The target was a DUF3158 domain-containing protein.

Target sequence: MESELILDNMYRDLAIHTPLNIVFKQFFSELKSVDECEQLQLSLYQVREHLIQQHQAIVDKLKSHDVTKALGFRLIQDKASSSGGHFLRWRTTLGLKKQPKGGLIWKALIDDSNISIAAKKRVTQMEKERLVLNMQMSVLNSMLKQLSEVIEKQIDIEQEYNRQTVN

Starting nanobody (numbered sequentially along the chain, not by an antibody scheme): EVQLLESGGGEVQPGGSLRLSCAASGFTFSRYSMHWYRQAPGKQREWVSTITSGGGTAYASSVKGRFTISRDNAKNTLYLQMSSLRAEDTAVYYCAKWGRLRGTSTYGDYWGQGTLVTVKP

The two are predicted to dock like this:
């Protein structure tokens, strides 16, 4: 199956430039200290930030894509909340037609009888790939959020211990 | 109580440099990770950089290679050295700490009031 959004060698490139291959194992290891948790946190940031760059490259590649130009929609990289994650979302270039964000835009395109079956097939594949890419970003954001909470709670515990034992 | 106060913002030409500071009080600064965030007009806040208690650093891809986060634990101060500034760096910059919200069992972000950085077009 030919990809519509996913870049050639995208995940090999991610693995070469980040600790992708080890962060999941490290996440499910004996994390006994604040330092160990913080080291993992830094590794997860590296993975997420490289993936964010790859998502931007996908958006840039799609700008020249003949299907999207002909159909009047584009993919954007929407910056998320304070967590730092970025998500791929559909937008129309025609602001006068009210289109809901995200997955409902692809449905409007599929339902349009003026769009060829070949174009609908490509849009369908694009949406499937977008869902996977966003899932991967969401998992990284969740790992970072949970790990950050554990780090802060461990620091609070250490501070309370030190207060009771250091005069 | 946790207090964070940013300073050092101002107007700068493209390619210029600025150093932001964040004075921290109300917690044992040296023991906690500290963060920089920014918010451009009409946009949501975005993460910029993190420095851990042990000095490890991470950066958003948009600023890596141009910004340097650092801390001075003796002065309870967080820094962001910004160089090669671009128009898209125009934003209010916030320092942040995550921790237990006062009077609750809930954890969340503590934010400073922010300092404005304007990179002239």
């Amino acid at each position: 199956m030919e990809s519509e959004l996913i870049l050639d060698n995208m995940y090999r490139d991610l693995a070469i430039h980040t600790p992708l291959n080890i962060v999941f194992k490290q996440f499910f290891s004996e994390l006994k200290s604040v330092d160990e948790c913080e080291q993992l946190q830094l590794s997860l940031y590296q993975v997420r930030e490289h993936l964010i760059q790859q998502h931007q490259a996908i958006v840039d590649k799609l700008k020249s894509h003949d299907v999207t130009k002909a159909l009047g929609f584009r993919l954007i990289q929407d910056k998320a909340s304070s967590s730092g994650g970025h998500f791929l979302r559909w937008r129309t270039t025609l602001g006068l037609k009210k289109q809901p964000k995200g997955g409902l835009i692809w449905k409007a395109l599929i339902d349009d009888s003026n769009i060829s079956i070949a174009a609908k097939k490509r849009v369908t594949q694009m949406e499937k790939e977008r869902l996977v890419l966003n899932m991967q970003m969401s998992v990284l954001n969740s790992m970072l959020k949970q790990l950050s909470e554990v780090i802060e709670k461990q620091i609070d515990i250490e501070q309370e211990y030190n207060r009771q034992t250091v005069n | 109580e946790v207090q964070l106060l940013e300073s050092g913002g101002g107007e700068v030409q493209p390619g210029g440099s600025l150093r932001l500071s964040c004075a921290a009080s109300g917690f044992t600064f040296s023991r906690y990770s500290m963060h920089w965030y920014r918010q451009a007009p009409g946009k949501q806040r975005e993460w910029v950089s993190t420095i851990t208690s042990g000095g490890g650093t991470a950066y958003a891809s948009s600023v890596k290679g141009r910004f340097t986060i650092s801390r001075d634990n003796a002065k309870n101060t967080l820094y962001l050295q910004m160089s090669s500034l671009r128009a898209e760096d125009t934003a209010v910059y916030y320092c942040a700490k995550w921790g237990r919200l006062r009077g609750t069992s809930t954890y969340g972000d503590y934010w400073g009031q922010g300092t404005l950085v304007t990179v002239k077009p």

No experiment backs the structures or binding outcomes here; all of them are predictions.

Step 1, Ser33Asp+Thr50Ile+Gly56Pro, was expected to weaken the complex greatly. In the starting binder, Ser33 hydrogen-bonded to the target's Glu38 and Thr50 to its Tyr45, while Gly56 only grazed its Leu42. The variant could not be placed reliably, so any explanation is an inference. Aspartate would put a negative charge beside a glutamate, and isoleucine has no hydroxyl to offer the tyrosine. The starting design remained the parent sequence.

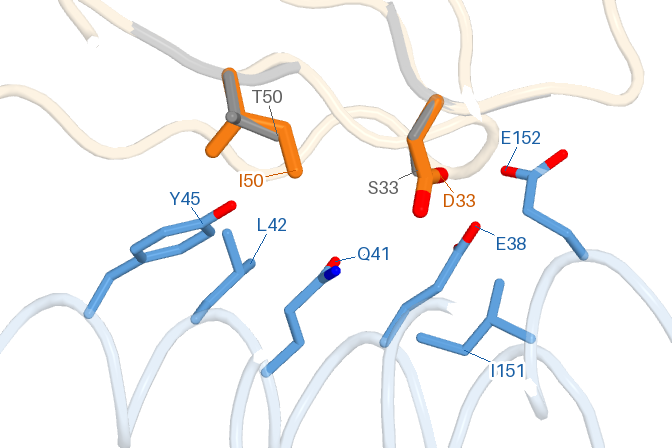
Thr50Ile and Ser33Asp laid onto the parent's pose near target Glu38 and Tyr45, with old side chains gray, new ones orange and target residues blue. Only one of the repeated predictions is pictured each time, with dashes for its possible hydrogen bonds; a bond that most other predictions lack is treated as absent in the text.

In step 2, Thr52Ser+Gly54Glu+Trp98Tyr appeared to disfavor predicted binding strongly. The binder's Thr52 had rested against target Glu38 and Leu42, and its Trp98 against target Glu149 and Glu152. No dependable binding mode emerged. The new glutamate may have been repelled by nearby Glu38, though two packing side chains shrank at the same time.

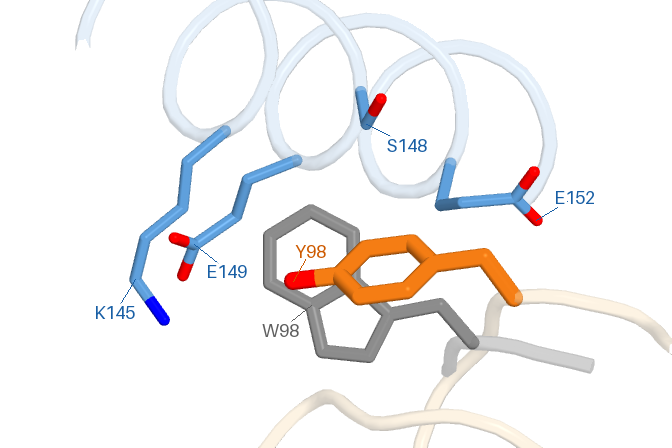
Trp98Tyr beside target Lys145, Ser148, Glu149 and Glu152.

When the binder took on Gly56Val+Trp98Asn in step 3, the computed result was a large loss of binding. Valine added bulk near target Leu42, and asparagine replaced the ring lying on target Glu149 and Glu152. Without a trustworthy structure, neither mutation could be singled out.

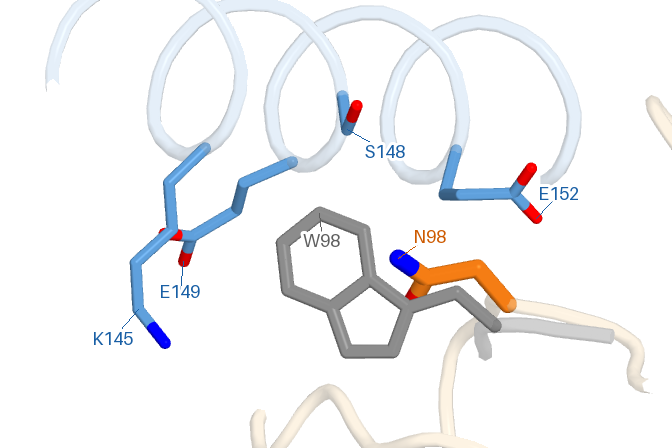
Trp98Asn overlaid on the parent's pose, with target Ser148, Glu149 and Glu152.

With Tyr32Asn+Thr50Val+Ser53Asp in step 4, the target was predicted to be held more weakly. Each mutation removed a hydroxyl from a hydrogen-bonding binder residue: Tyr32 had bonded to target Asp156, Thr50 to target Tyr45, and Ser53 to target Glu38. The new arrangement was uncertain, but an aspartate facing Glu38 was a plausible liability.

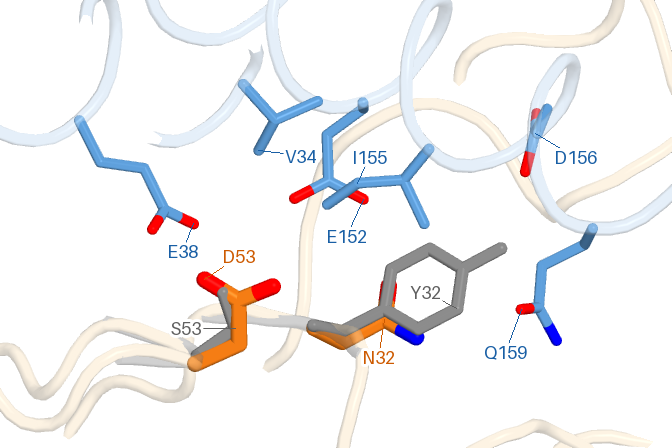
Tyr32Asn and Ser53Asp placed on the parent's pose, near target Glu38, Glu152, Ile155 and Asp156.

Step 5 introduced His35Glu+Trp98Thr, which was expected to leave the complex much weaker. The binder's His35 had no lasting contact with the target, whereas its Trp98 lay against target Glu149 and Glu152. The variant had no convincing placement. Adding an acid near such an acidic surface may have hurt, but that effect could not be separated from the smaller side chain at position 98.

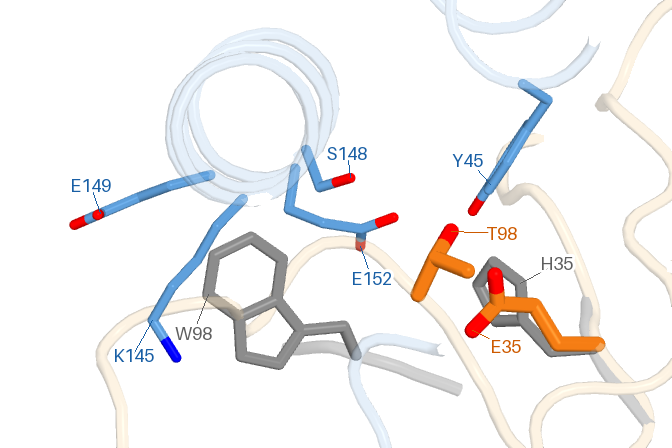
Trp98Thr and His35Glu superimposed on the parent's pose, with target Tyr45, Ser148, Glu149 and Glu152.

Taken as a pair, Ser53Lys+Thr57Ile in step 6 appeared highly unfavorable for modelled binding. The binder's Ser53 had hydrogen-bonded to target Glu38 through both backbone and side chain, and its Thr57 had just brushed target Leu42. A lysine near a glutamate looks attractive on paper, yet no clear complex resulted. Perhaps the long side chain could not reproduce serine's close fit.

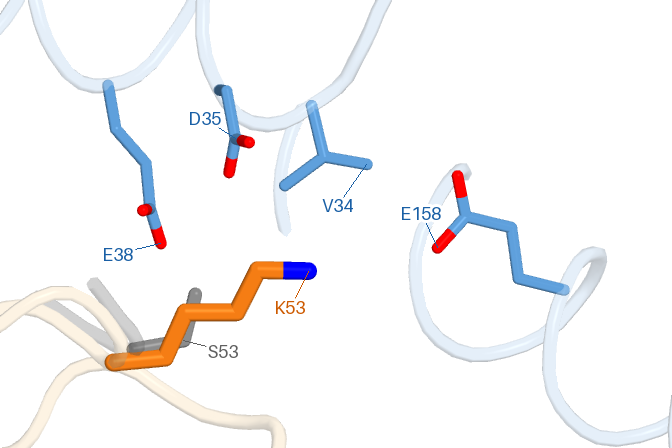
Ser53Lys with target Val34, Asp35, Glu38 and Glu158.

Giving the binder Tyr32Gly+Tyr107Asp in step 7 led to a steep predicted loss of binding. Both tyrosines had leaned on target Glu152 and hydrogen-bonded to target Asp156. The variant's position was unresolved, but the likely cost was losing both rings from this helix while bringing a carboxylate toward its acids.

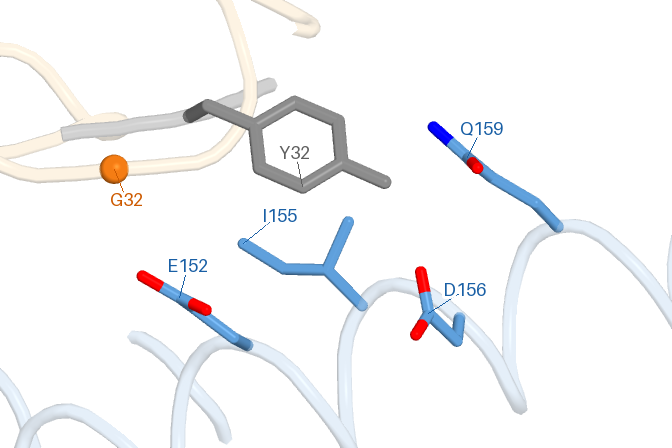
Tyr32Gly opposite target Glu152, Ile155, Asp156 and Gln159.

With Arg31Leu+Tyr32His+Gly54Lys in step 8, the target was predicted to be held far more tightly. The binder gave up Arg31's salt bridge to target Glu158, and Leu31 instead settled against target Ile155 and Gln159. His32 kept the packing on Ile155 and hydrogen-bonded to target Glu152, where tyrosine had bonded to Asp156. Lys54 made only glancing contact with target Asp35 and Glu38, and the binder's Ser53 lost its backbone hydrogen bond to Glu38.

Leucine plausibly helped by covering a nonpolar spot on the helix, which can be worth more than an exposed salt bridge. Lysine may also have complemented the nearby acids, but the credit belongs to the three mutations together. This variant became the parent sequence.

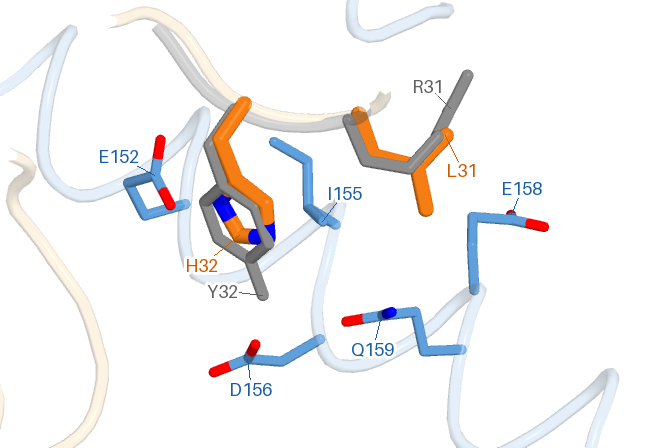
Tyr32His and Arg31Leu against target Glu152, Ile155, Asp156, Glu158 and Gln159.

Step 9, Gly56Ala+Tyr107Gln, was expected to weaken the complex severely relative to the new parent. The binder's Tyr107 had spread across target Glu152, Lys153 and Asp156, hydrogen-bonding to the aspartate. Glutamine can form hydrogen bonds but lacks that broad ring. This may explain the loss, although no reliable structure was obtained and alanine also added a methyl group near target Leu42.

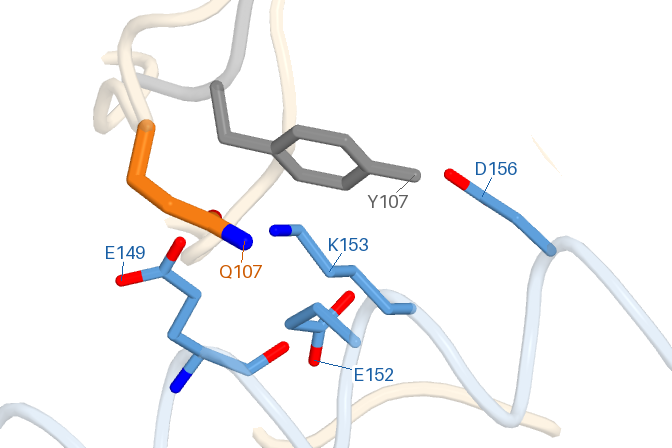
Tyr107Gln laid onto the parent's pose beside target Glu152, Lys153 and Asp156.

In step 10, Ser33Ala+Trp98Thr appeared to work strongly against predicted binding. The nanobody adopted a different orientation, with Ala33 only skimming target Gln41 and Tyr45, and Thr98 scarcely reaching that same tyrosine. The hydrogen bond from binder Ser33 to target Glu38 was gone, as was position 98's packing on target Glu149 and Glu152. Losing the serine hydroxyl may have removed an anchor.

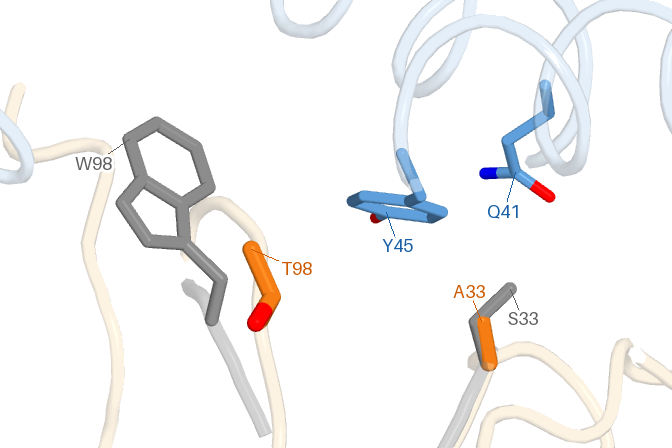
Trp98Thr and Ser33Ala near target Gln41 and Tyr45, with the parent binder laid onto the new pose.

When the binder acquired Thr50Arg+Tyr59Ser in step 11, the computed outcome was a major loss of binding. Its Thr50 had both packed against and hydrogen-bonded to target Tyr45, while its Tyr59 hardly met target Glu49. Arginine was possibly too long for the space beside Tyr45, but there was no credible model of the complex to confirm it.

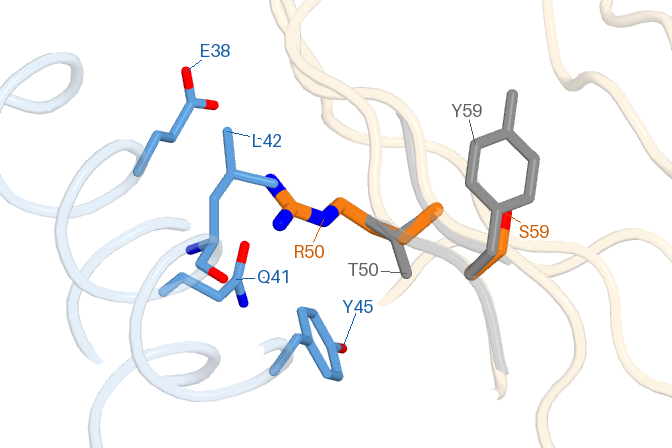
Thr50Arg and Tyr59Ser overlaid on the parent's pose, with target Glu38, Gln41, Leu42 and Tyr45.

With Lys54Gly+Trp98Tyr in step 12, the expected hold on the target was far weaker. Reverting position 54 removed a positive charge near target Asp35 and Glu38, and tyrosine changed the ring facing target Glu149 and Glu152. As in step 2, a variant carrying Tyr98 found no settled placement, but both times position 54 had changed too.

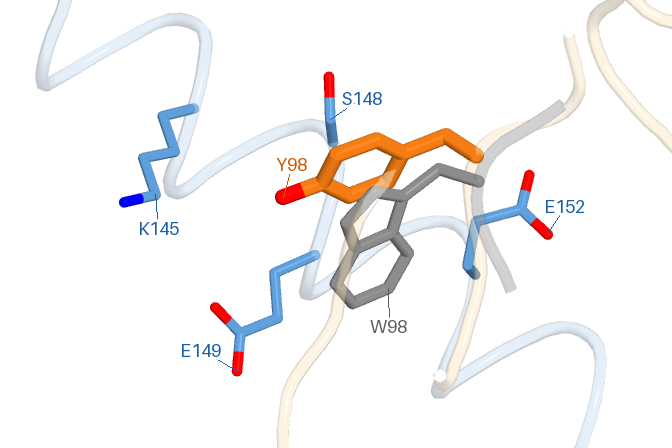
Trp98Tyr set on the parent's pose near target Lys145, Ser148, Glu149 and Glu152.

Step 13 brought Leu31Ile+Ser53Arg+Gly99Asn, which was expected to weaken the complex. Ile31 kept leucine's partners, and Asn99 made no persistent contact. Arg53 traded serine's hydrogen bond to target Glu38 for packing on target Val34 and salt bridges to target Asp35 and Glu158. The binder's Lys54 also paired with Asp35, but its Thr50 lost the hydrogen bond to target Tyr45. The new ion pairs apparently did not repay what was lost.

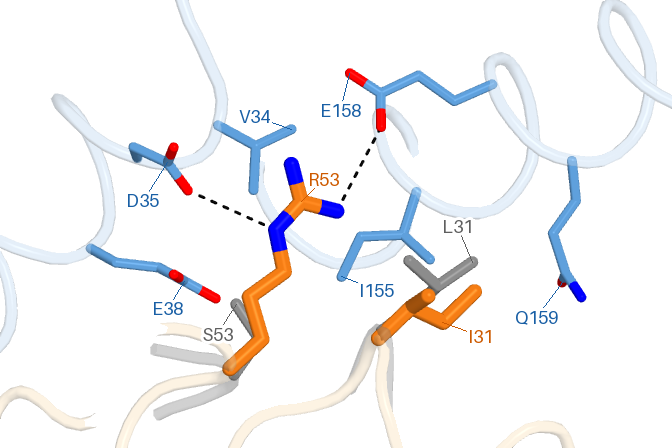
Ser53Arg and Leu31Ile among target Val34, Asp35, Glu38, Ile155 and Glu158.

Taken together, Leu31Ile+Lys54Asn+Thr57Ala in step 14 appeared to disfavor modelled binding heavily. Asn54 hydrogen-bonded to target Asp35 and, through backbone, to Glu38, while Ala57 stayed marginal. The binder shifted, so that its Ser33 bonded to target Gln41 in place of Glu38, and its His35 and Tyr37 reached target Tyr45 and Glu49, respectively.

The cost seemed to fall on CDR1, where Thr28 and Ile31 no longer engaged target Gln159 and His32 came off target Ile155. Extra hydrogen bonds may be of little use if that loop loosens.

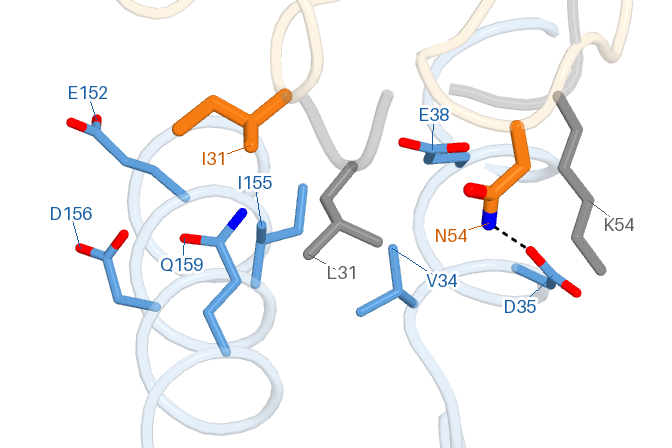
Lys54Asn and Leu31Ile with target Asp35, Glu38, Ile155 and Gln159.

Putting Ser33Asp+Thr57Ile into the binder in step 15 produced a large predicted drop in binding. As in step 1, aspartate replaced a serine that hydrogen-bonded to target Glu38, and the variant could not be positioned with confidence. Charge repulsion was a reasonable suspect, though the isoleucine near target Leu42 could not be cleared.

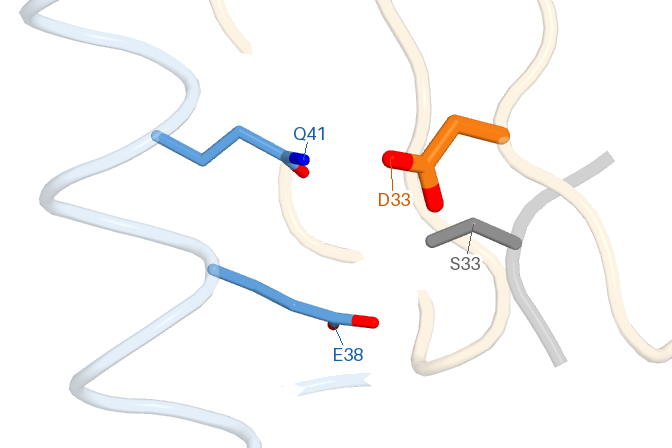
Ser33Asp next to target Glu38 and Gln41.

With Ser33Ala+Trp98Thr+Tyr107Leu in step 16, the target was computed to be held much more loosely. In a shifted pose, Ala33 only brushed target Glu38, Thr98 only brushed target Ser148 and Glu152, and Leu107 kept none of the tyrosine's steady contacts. The binder's Ser53 regained its backbone bond to Glu38, but its Thr50 lost the bond to target Tyr45. Weakening the grip on both helices at once was probably too costly.

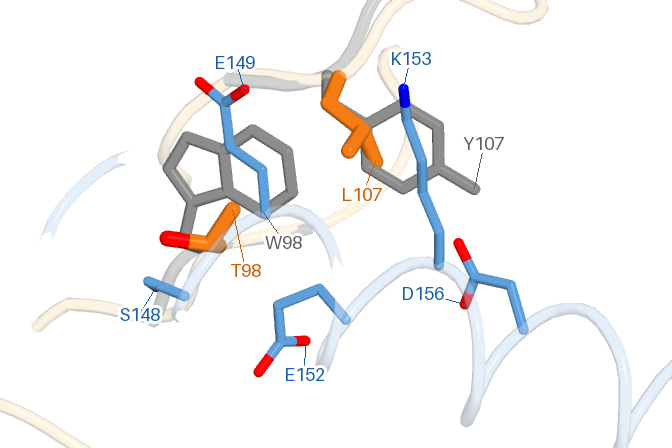
Tyr107Leu and Trp98Thr facing target Ser148, Glu149, Glu152, Lys153 and Asp156.

Step 17, Trp98Thr+Asp109Met, was expected to strengthen the complex. Thr98 preserved the packing on target Glu149 and Glu152 and added a hydrogen bond to target Ser148, while the binder's Tyr107 extended its contact to Glu149. Position 109 had no stable target contact before or after, though removing its negative charge may have suited the acidic surface.

Trp98Thr had also appeared in steps 5, 10 and 16, alongside His35Glu or Ser33Ala. Its effect therefore seemed to depend on its companions, and it was never tested alone. Both mutations were carried into the parent sequence.

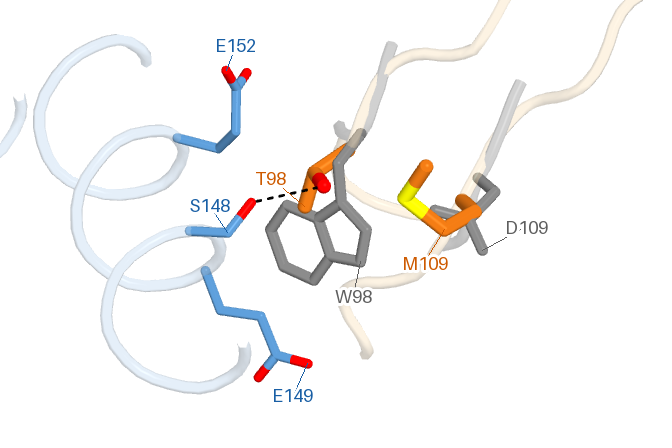
Trp98Thr and Asp109Met with target Ser148, Glu149 and Glu152.

In step 18, Ser53Tyr+Lys54Asn+Ala58Phe appeared to set predicted binding back sharply. In the parent, Ser53 hydrogen-bonded to target Glu38, Lys54 lay against target Asp35, and Ala58 against target Tyr45. The variant sat differently. Tyr53 contacted target Val34 and Ile155, with hydrogen bonds to Glu158 and, through backbone, to Glu38. Asn54 made only faint contacts, and Phe58 met target Gln39. Two large rings in place of small residues probably did not fit the original orientation.

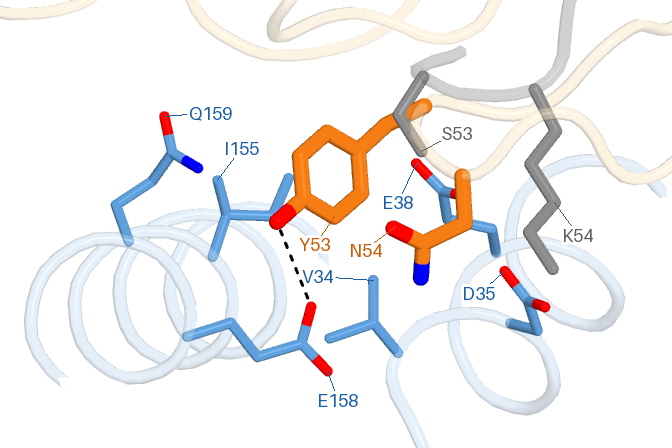
Ser53Tyr and Lys54Asn near target Val34, Asp35, Glu38, Ile155 and Glu158.

The best design overall came from step 17. It carried Arg31Leu+Tyr32His+Gly54Lys+Trp98Thr+Asp109Met, had a confidently modelled interface, and was predicted to bind far better than the starting nanobody.

Final sequence: EVQLLESGGGEVQPGGSLRLSCAASGFTFSLHSMHWYRQAPGKQREWVSTITSKGGTAYASSVKGRFTISRDNAKNTLYLQMSSLRAEDTAVYYCAKTGRLRGTSTYGMYWGQGTLVTVKP

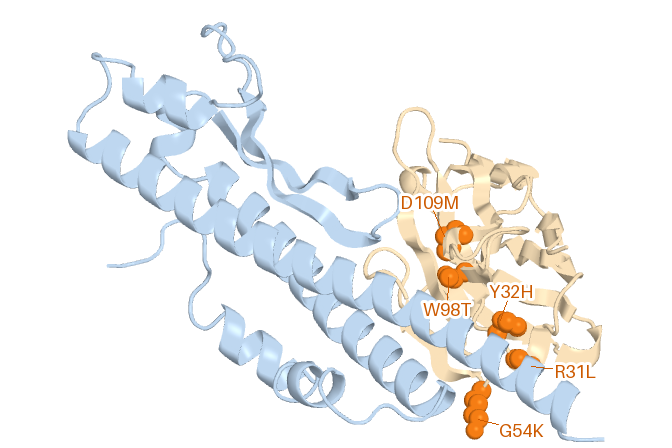
The whole final complex, with the target pale blue, the binder pale orange and the side chains that differ from the start as orange spheres.

For this target, the predictions favored a binder that meets two largely acidic helices with hydrogen-bond donors and close packing. Along target Ser148 to Gln159, that meant a hydrophobic Leu31 over target Ile155, with binder Thr28, His32 and Thr98 bonding to target Gln159, Glu152 and Ser148, respectively. The binder's Lys97 supplied a salt bridge to Glu152, and its Tyr107 offered a broad ring and a hydrogen bond to target Asp156.

On the other helix, the predictions favored small binder residues: Ser33 and Ser53 bonding to target Glu38, Thr52 against target Leu42, and Thr50 and Ala58 against target Tyr45. A positive Lys54 sat beside target Asp35. The framework took part too, with Trp47 and Ser61 at target Glu49, Glu46 paired with target Lys79, and Gln44 at target Ser81.

Variants were predicted to bind worse when they added acids to the binding face, put bulky side chains at position 53, or replaced Ser33, Thr50 or Tyr107. New salt bridges and hydrogen bonds did not rescue designs that lost the existing bonds to target Glu38 or Tyr45. Since every step changed several residues, these preferences are inferences from combinations.